Engineer: What surface of the target does the binder cover?

Analyst: A mostly helical patch, with hydrophobic side chains bordered by charged ones, on probable protein phosphatase 2C 8 isoform X1 from Actinidia eriantha. Every structure here, and every gain or loss in binding, is computed rather than measured.

Engineer: The target sequence is: MRACFSKMDEEVNGSSGGGSDGKRKTVGSTTVLVVMGKEEVVVANCGVSRVVLGRGGVAVPLSEDHKPYRLDERERVEAIGGWITNRYGSDCLGGLGTSRSIAQIQYGAGHQHLKPYMICEPEVTVSKRTESDNFLIIVSDGLWDVVSNEVACDVVTKCFEEKLRKGFAEGKAAAEAASMLAGLALCKGSKDNISVIVVELSKAS

The starting nanobody is: EVQLVESGGGLVQAGGSLRLSCVASGITVETSNLAWYRQPPGNERDWVATILSSIIVYADSVKGRFTVSRDNAKNTLYLQMNSLEPEDTATYYCWDVRRKIWGQGTLVTVSS

Modelled complex:
Amino acid sequence: MRACFSKMDEEVNGSSGGGSDGKRKTVGSTTVLVVMGKEEVVVANCGVSRVVLGRGGVAVPLSEDHKPYRLDERERVEAIGGWITNRYGSDCLGGLGTSRSIAQIQYGAGHQHLKPYMICEPEVTVSKRTESDNFLIIVSDGLWDVVSNEVACDVVTKCFEEKLRKGFAEGKAAAEAASMLAGLALCKGSKDNISVIVVELSKAS
Amino acid sequence: EVQLVESGGGLVQAGGSLRLSCVASGITVETSNLAWYRQPPGNERDWVATILSSIIVYADSVKGRFTVSRDNAKNTLYLQMNSLEPEDTATYYCWDVRRKIWGQGTLVTVSS
Repeated sequence: MRACFSKMDEEVNGSSGGGSDGKRKTVGSTTVLVVMGKEEVVVANCGVSRVVLGRGGVAVPLSEDHKPYRLDERERVEAIGGWITNRYGSDCLGGLGTSRSIAQIQYGAGHQHLKPYMICEPEVTVSKRTESDNFLIIVSDGLWDVVSNEVACDVVTKCFEEKLRKGFAEGKAAAEAASMLAGLALCKGSKDNISVIVVELSKAS
Repeated sequence: EVQLVESGGGLVQAGGSLRLSCVASGITVETSNLAWYRQPPGNERDWVATILSSIIVYADSVKGRFTVSRDNAKNTLYLQMNSLEPEDTATYYCWDVRRKIWGQGTLVTVSS
């Protein structure tokens, strides 16, 4: 999995026409991969996306966002001569709210080079599945800045409970739950470009 | 064409209560995702509450004091505001989440 992320980063950087600097948002991509097995869930995360598992009514995070303020991420960056700035009350690496991404961005805000400080190495977690695992919530970013894991889990749980009462077609409850989460994030002032996926889980086999 | 019209604002003393209405046309309130916002004088709009099907989520600052409800026969969304404080002074707006359409707002002034 690590080699795959590194290969993707190389291919994007090698084929990209020059990006703009200084006047526009820097260009990069964060990625999360989820692999569901019979007995396990594997999550590989590079960036500020997050996966949250609904387990018997409890929100269980399966990844941790790569934020510049995260102590180990800050220590990694500073140990090799980089620095984290505070912009508009938020800690940033080169004007970005992430410490890892796929695709090389030549310059950040303040003319800081992002390589080698911003890396594409994923964090991988492996979790055993249980019979109480009801759903996954997978969001690229934006939602988690304004909605807690617990609130997101509660919205999805209540939406699935309504499925039982109203007899929703298979798959429709997950789509409705994703729509509700995106709408809630928007209401609470999240920035645009929220991608929300809700996966209904069958019992482990 | 979708239209949202707020009413019920006014002057009320601290500790008092007020009920706001948002009458909708061009959408069905029963099946729509709708929100209440407020804009204090000289400030940006703040989120108050969102209703998503049968689920209602409140901002921490109003939880326990404000209640959202629907009257489907009148195609109307309500905001019941109790235990009002001077900090609740604002223009209150209804918002359609999916269509991103605002009402014109109704002013609430809470005097101390």

How do they meet?

Analyst: Numbering is sequential along each chain, not an antibody scheme; residues above 150 are the target's, and the others named are the binder's. Framework Tyr37 and Trp47, CDR2 Thr50, and CDR3 Trp95 and Val97 surround target Cys187. More of CDR2, from 52 to 57, reaches Val155, Lys158, Glu162, Met180 and Leu184. Each step edits the template, the best design so far.

Engineer: True or false: L52Y+I55G would boost affinity.

Analyst: False; predicted affinity falls sharply. Leu52 rests on Met180, and Ile55 on Val155 and Lys158, but the variant has no reliable pose. Losing hydrophobic packing may contribute.

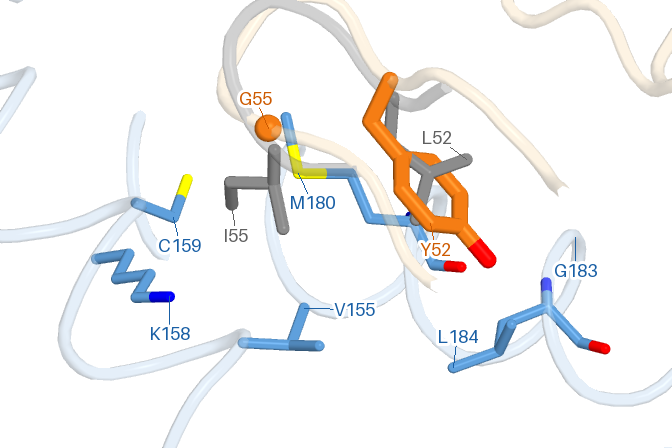
L52Y+I55G is overlaid on the template's pose near Val155, Lys158 and Met180, with old side chains gray, new ones orange and target residues blue. Here and below, any dashes link polar atoms that lie close in one sampled model; the text counts only contacts that most of the models share.

Engineer: Should I expect A35H+K100Q to boost binding?

Analyst: No, expect a steep decline. CDR1 Ala35 only grazes Cys187, as CDR3 Lys100 does Leu186. The variant cannot be placed confidently, so crowding by histidine is only a guess.

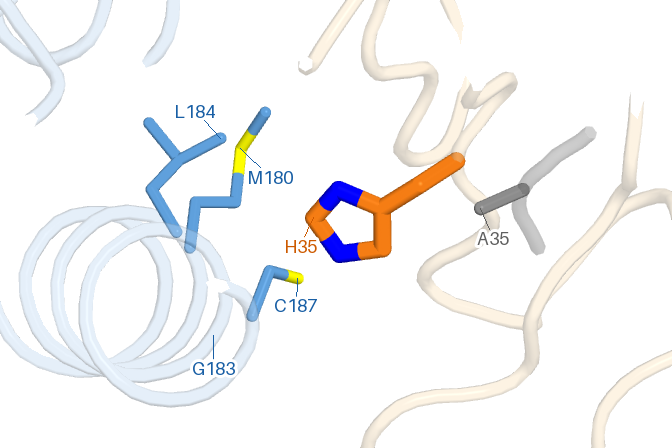
A35H is shown with target Gly183, Leu184 and Cys187.

Engineer: What verdict would you give S54Y+W95Y?

Analyst: Unfavourable; predicted binding goes down. Ser54 hardly reaches Glu162, whereas Tyr54 meets Glu162, Phe168 and Met180 and hydrogen-bonds to Glu176. However, Tyr95 loses tryptophan's hold on Leu186 and Cys187, and Ser53's hydrogen bond to Glu162 disappears. Those losses may outweigh the gain.

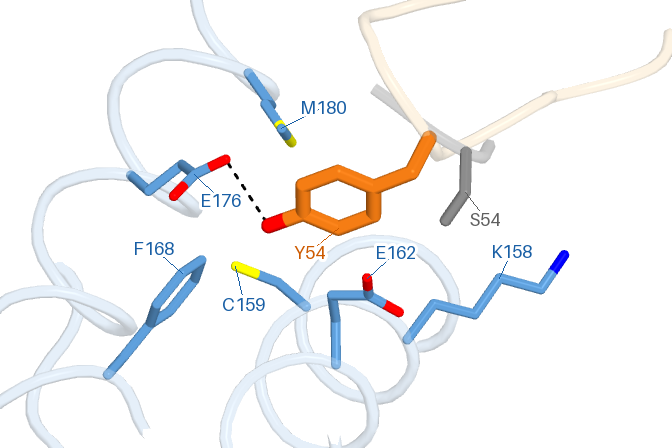
S54Y is shown with target Glu162, Phe168, Glu176 and Met180.

Engineer: Would L52F+S53Q bind better or worse than the template?

Analyst: Worse, by prediction. Phe52 keeps Met180 and adds Glu176, but Gln53 trades serine's hydrogen bond to Glu162 for glancing contacts, possibly a poor exchange.

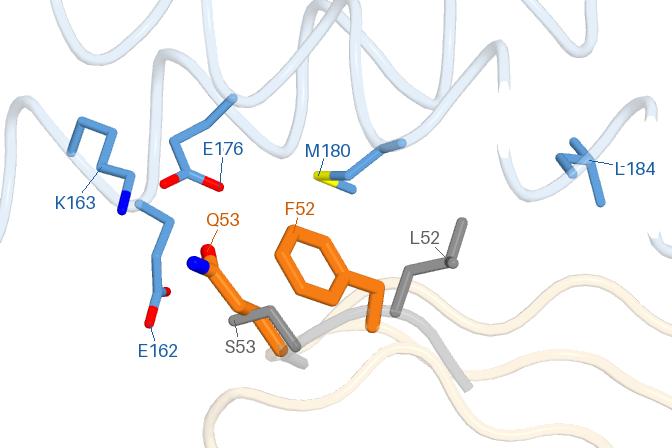
L52F+S53Q is shown with target Glu162, Glu176 and Met180.

Engineer: Predict the consequence of S53M+I55V for target engagement.

Analyst: Stronger engagement is predicted, so this becomes the template. Met53 gives up the Glu162 hydrogen bond to lie against Cys159, Glu162 and Met180, while Val55 retains Val155 and Lys158. The added nonpolar contact may help, though neither edit is isolated.

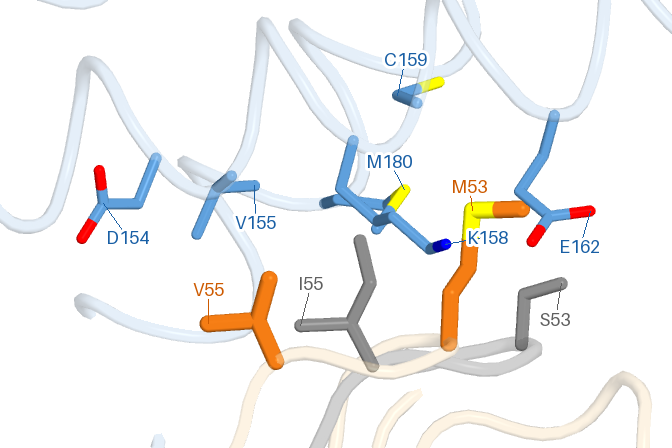
S53M+I55V is shown with target Val155, Cys159, Glu162 and Met180.

Engineer: Classify binding after L52F+M53S as increased, decreased or unchanged.

Analyst: Increased, in the prediction. Leu52 touches Val155, Met180 and Leu184 in the template; Phe52 covers Met180, Gly183 and Leu184, where glycine plausibly leaves room for a ring. Ser53 loses methionine's contacts, but Ser54 gains a hydrogen bond to Glu162. The template now carries L52F+I55V.

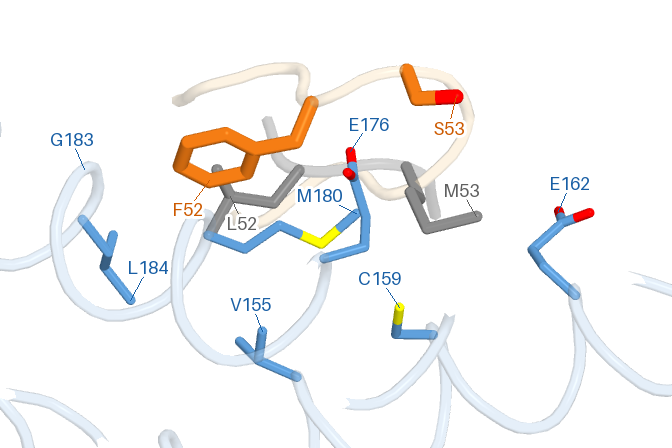
L52F+M53S is shown with target Glu162, Met180, Gly183 and Leu184.

Engineer: True or false: S54A+V55Y would boost affinity.

Analyst: False; computed affinity drops a long way. Ala54 touches Glu162 but cannot keep serine's hydrogen bond. Tyr55 leaves Met180, keeps Lys158, adds Val155 and hydrogen-bonds to Asp154. These new contacts apparently do not compensate.

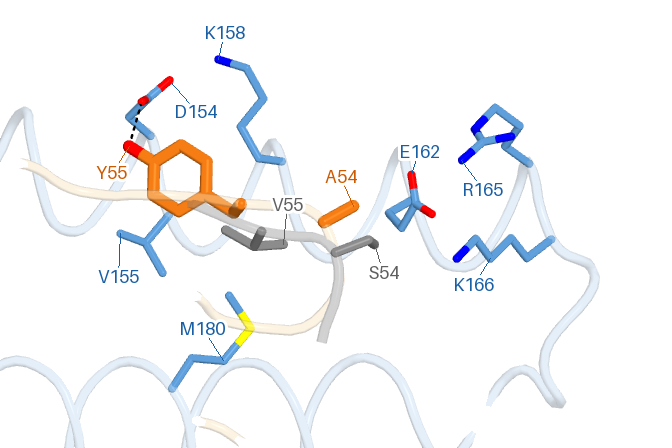
S54A+V55Y is shown with target Asp154, Val155, Lys158 and Glu162.

Engineer: Should I expect F52I+S54T to boost binding?

Analyst: No, expect a large decline. The edits replace the ring over Gly183 and the serine bonded to Glu162 with beta-branched residues. No dependable pose emerges to explain the loss.

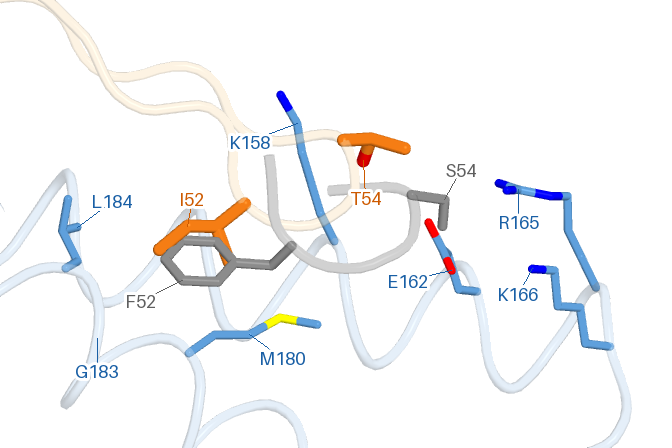
F52I+S54T is shown with target Glu162, Met180, Gly183 and Leu184.

Engineer: What is your verdict on S54T+V97P?

Analyst: Very unfavourable; predicted binding plunges. Ser54 bonds to Glu162 and Val97 touches Cys187, but their replacements cannot be placed reliably. Proline might distort CDR3, although threonine could also be responsible.

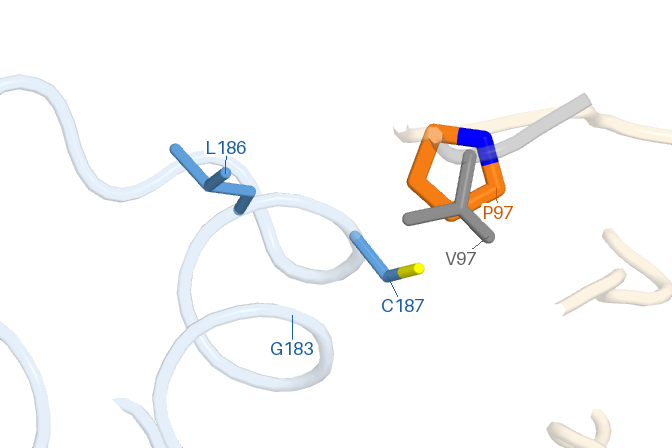
V97P is shown with target Gly183, Leu186 and Cys187.

Engineer: Would T50E+S54W bind better or worse than the template?

Analyst: Far worse, as modelled. Thr50 touches only Cys187; Glu50 also reaches Met180 and Gly183 and bonds to Leu184's backbone. Trp54 swaps the Glu162 hydrogen bond for one to Lys158's backbone and spreads across Cys159, Glu162, Phe168 and Glu176. The pose shifts, taking Phe52 and Val57 off Leu184. A charge on this hydrophobic patch, or the added bulk, may be costly.

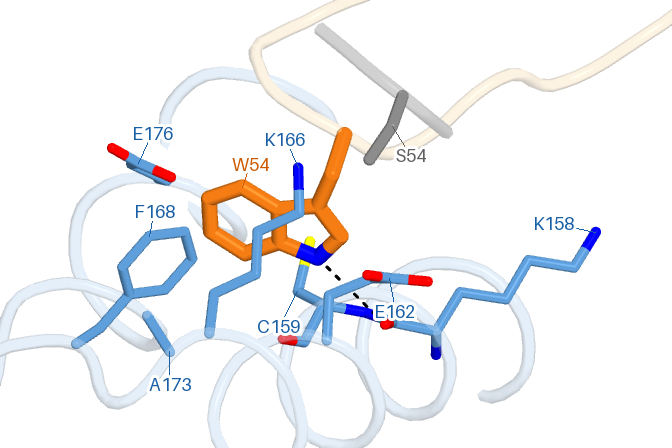
S54W is shown with target Lys158, Glu162, Phe168 and Glu176.

Engineer: Predict what A35G+S54G does to engagement.

Analyst: Expect much weaker engagement. Ala35's light touch on Cys187 and Ser54's bond to Glu162 both vanish. The glycines make no lasting contact and may loosen the backbone.

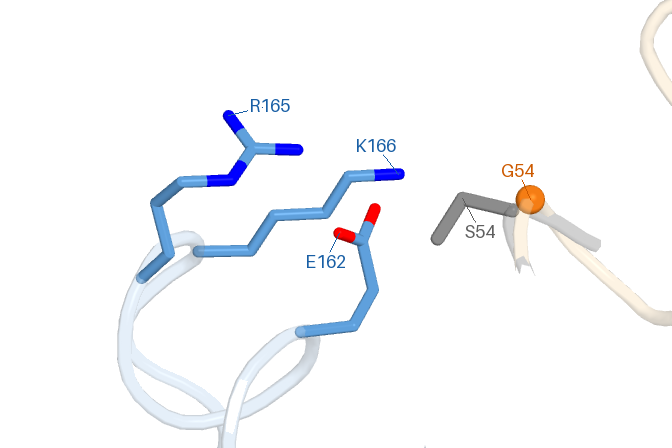
S54G is shown with target Glu162, Arg165 and Lys166.

Engineer: Classify the effect of S54Y+R99N on binding.

Analyst: Predicted binding is increased, and both edits join the template. Tyr54 exchanges serine's Glu162 hydrogen bond for one to Glu176 and nestles against Cys159, Glu162, Phe168 and Met180. CDR3 position 99 has no stable contact before or after, so tyrosine is the likelier contributor, though unproven. Unlike in the earlier S54Y step, Trp95 is retained.

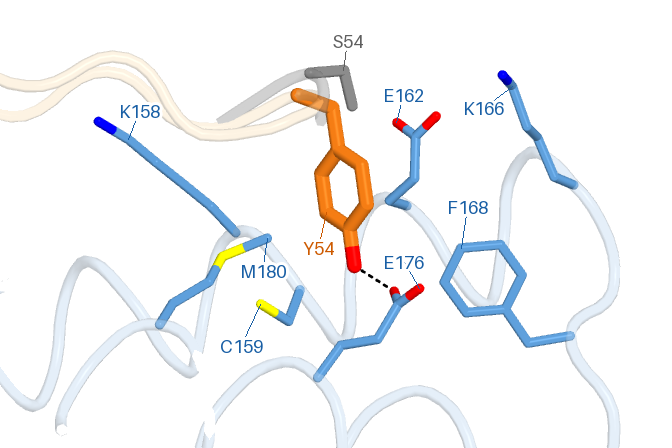
S54Y is shown with target Cys159, Glu162, Phe168, Glu176 and Met180.

Engineer: True or false: F52Y+Y54G would boost affinity.

Analyst: False; predicted affinity goes down. Gly54 loses all of tyrosine's contacts. Tyr52 keeps Met180 but leaves Gly183 and Leu184 for Glu176 and Ser179, perhaps because its hydroxyl prefers polar neighbours.

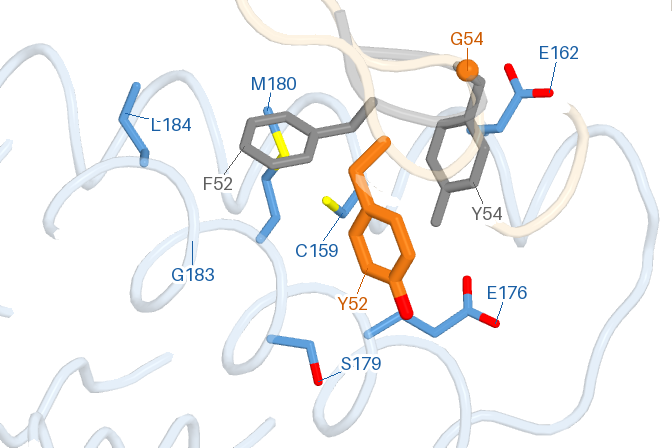
F52Y+Y54G is shown with target Glu176, Ser179, Met180 and Leu184.

Engineer: Should I expect Y54F+V57I to boost binding?

Analyst: No, expect a severe decline. Lacking the hydroxyl, Phe54 loses the Glu176 hydrogen bond, and it also leaves Phe168. Ile57 touches Val155 instead of Leu184. Either small edit could matter.

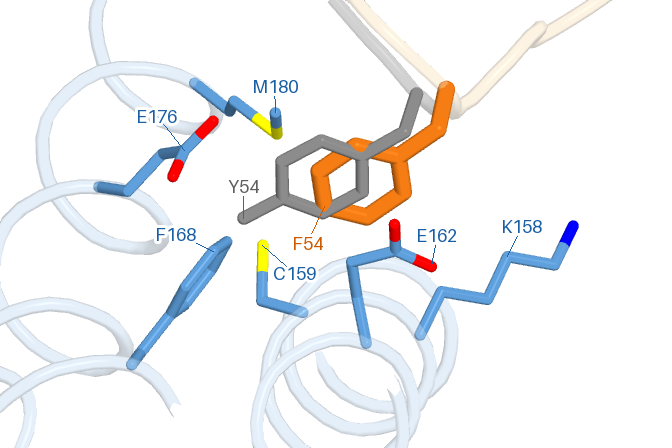
Y54F is shown with target Glu162, Phe168, Glu176 and Met180.

Engineer: What verdict would you give A35S+F52I?

Analyst: Unfavourable; modelled binding goes down. Ser35 still skims Cys187, and Ile52 keeps phenylalanine's partners. Elsewhere, Trp47 loses Leu184 and Cys187, and Trp95 loses Leu186, while Thr50 and Val97 pick up those leucines. The cost may therefore be indirect.

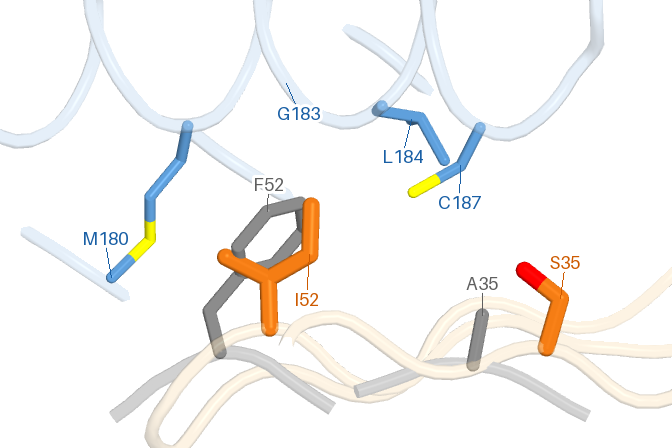
A35S+F52I is shown with target Met180, Gly183, Leu184 and Cys187.

Engineer: Would T50I+F52V bind better or worse than the template?

Analyst: Far worse, by prediction. Thr50 sits on Cys187 and Phe52 spans Met180, Gly183 and Leu184. Enlarging one and shrinking the other may spoil the fit, but there is no trustworthy pose to show it.

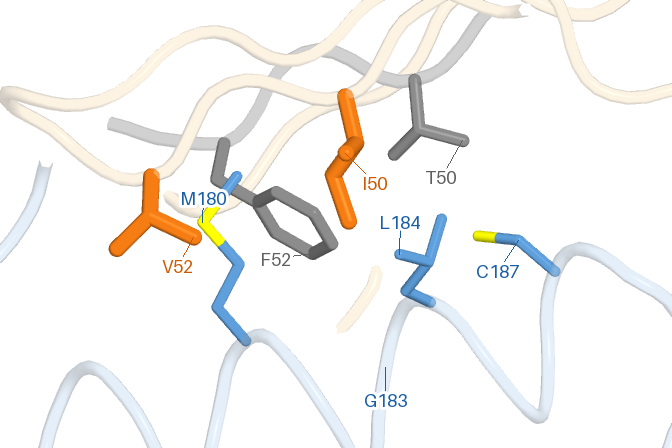
T50I+F52V is shown with target Met180, Gly183, Leu184 and Cys187.

Engineer: Predict the consequence of Y54E+V55L for engagement.

Analyst: Much weaker engagement is expected, with the pose uncertain. Glutamate replaces a ring lying between Glu162 and Glu176, so repulsion is plausible. Leucine may also fit poorly in valine's place against Val155, Lys158 and Met180.

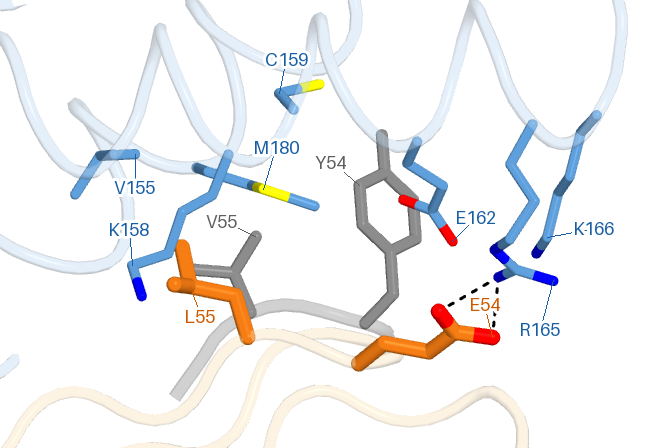
Y54E+V55L is shown with target Val155, Lys158, Glu162 and Met180.

Engineer: Which design comes out best overall?

Analyst: The one carrying L52F+S54Y+I55V+R99N. It is predicted to bind far better than the start, with moderate confidence in its interface.

Its sequence is: EVQLVESGGGLVQAGGSLRLSCVASGITVETSNLAWYRQPPGNERDWVATIFSYVIVYADSVKGRFTVSRDNAKNTLYLQMNSLEPEDTATYYCWDVRNKIWGQGTLVTVSS

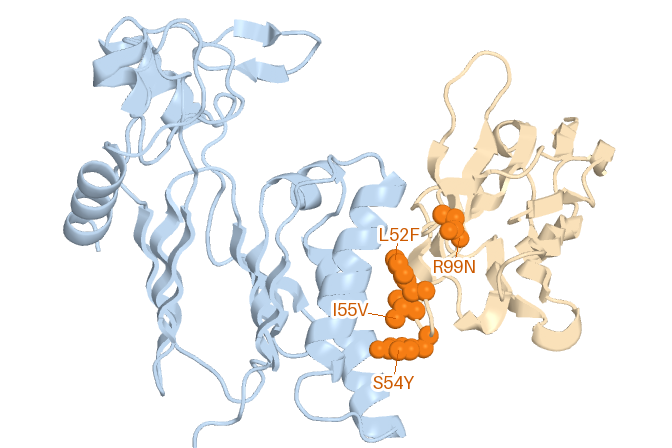
The final complex shows the target in pale blue and the binder in pale orange, with the L52F+S54Y+I55V+R99N side chains as orange spheres.

Engineer: What does this target want from a binder?

Analyst: The predictions favor keeping target Cys187 enclosed by Tyr37, Trp47, Thr50, Trp95 and Val97, with Tyr37 hydrogen-bonded to its backbone. In CDR2 they favor phenylalanine at 52 over Met180, Gly183 and Leu184, and tyrosine at 54, offering a ring for packing and a hydroxyl for Glu176. Compact hydrophobic valines suit 55, beside Val155 and Lys158, and 57, on Leu184.

They disfavor variants with glycine at 54 or 55, acids at 50 or 54, beta-branched residues at 52, a smaller ring at 95, proline at 97, or replacements for Ala35. Because every step pairs two edits, these single-position preferences remain inferences.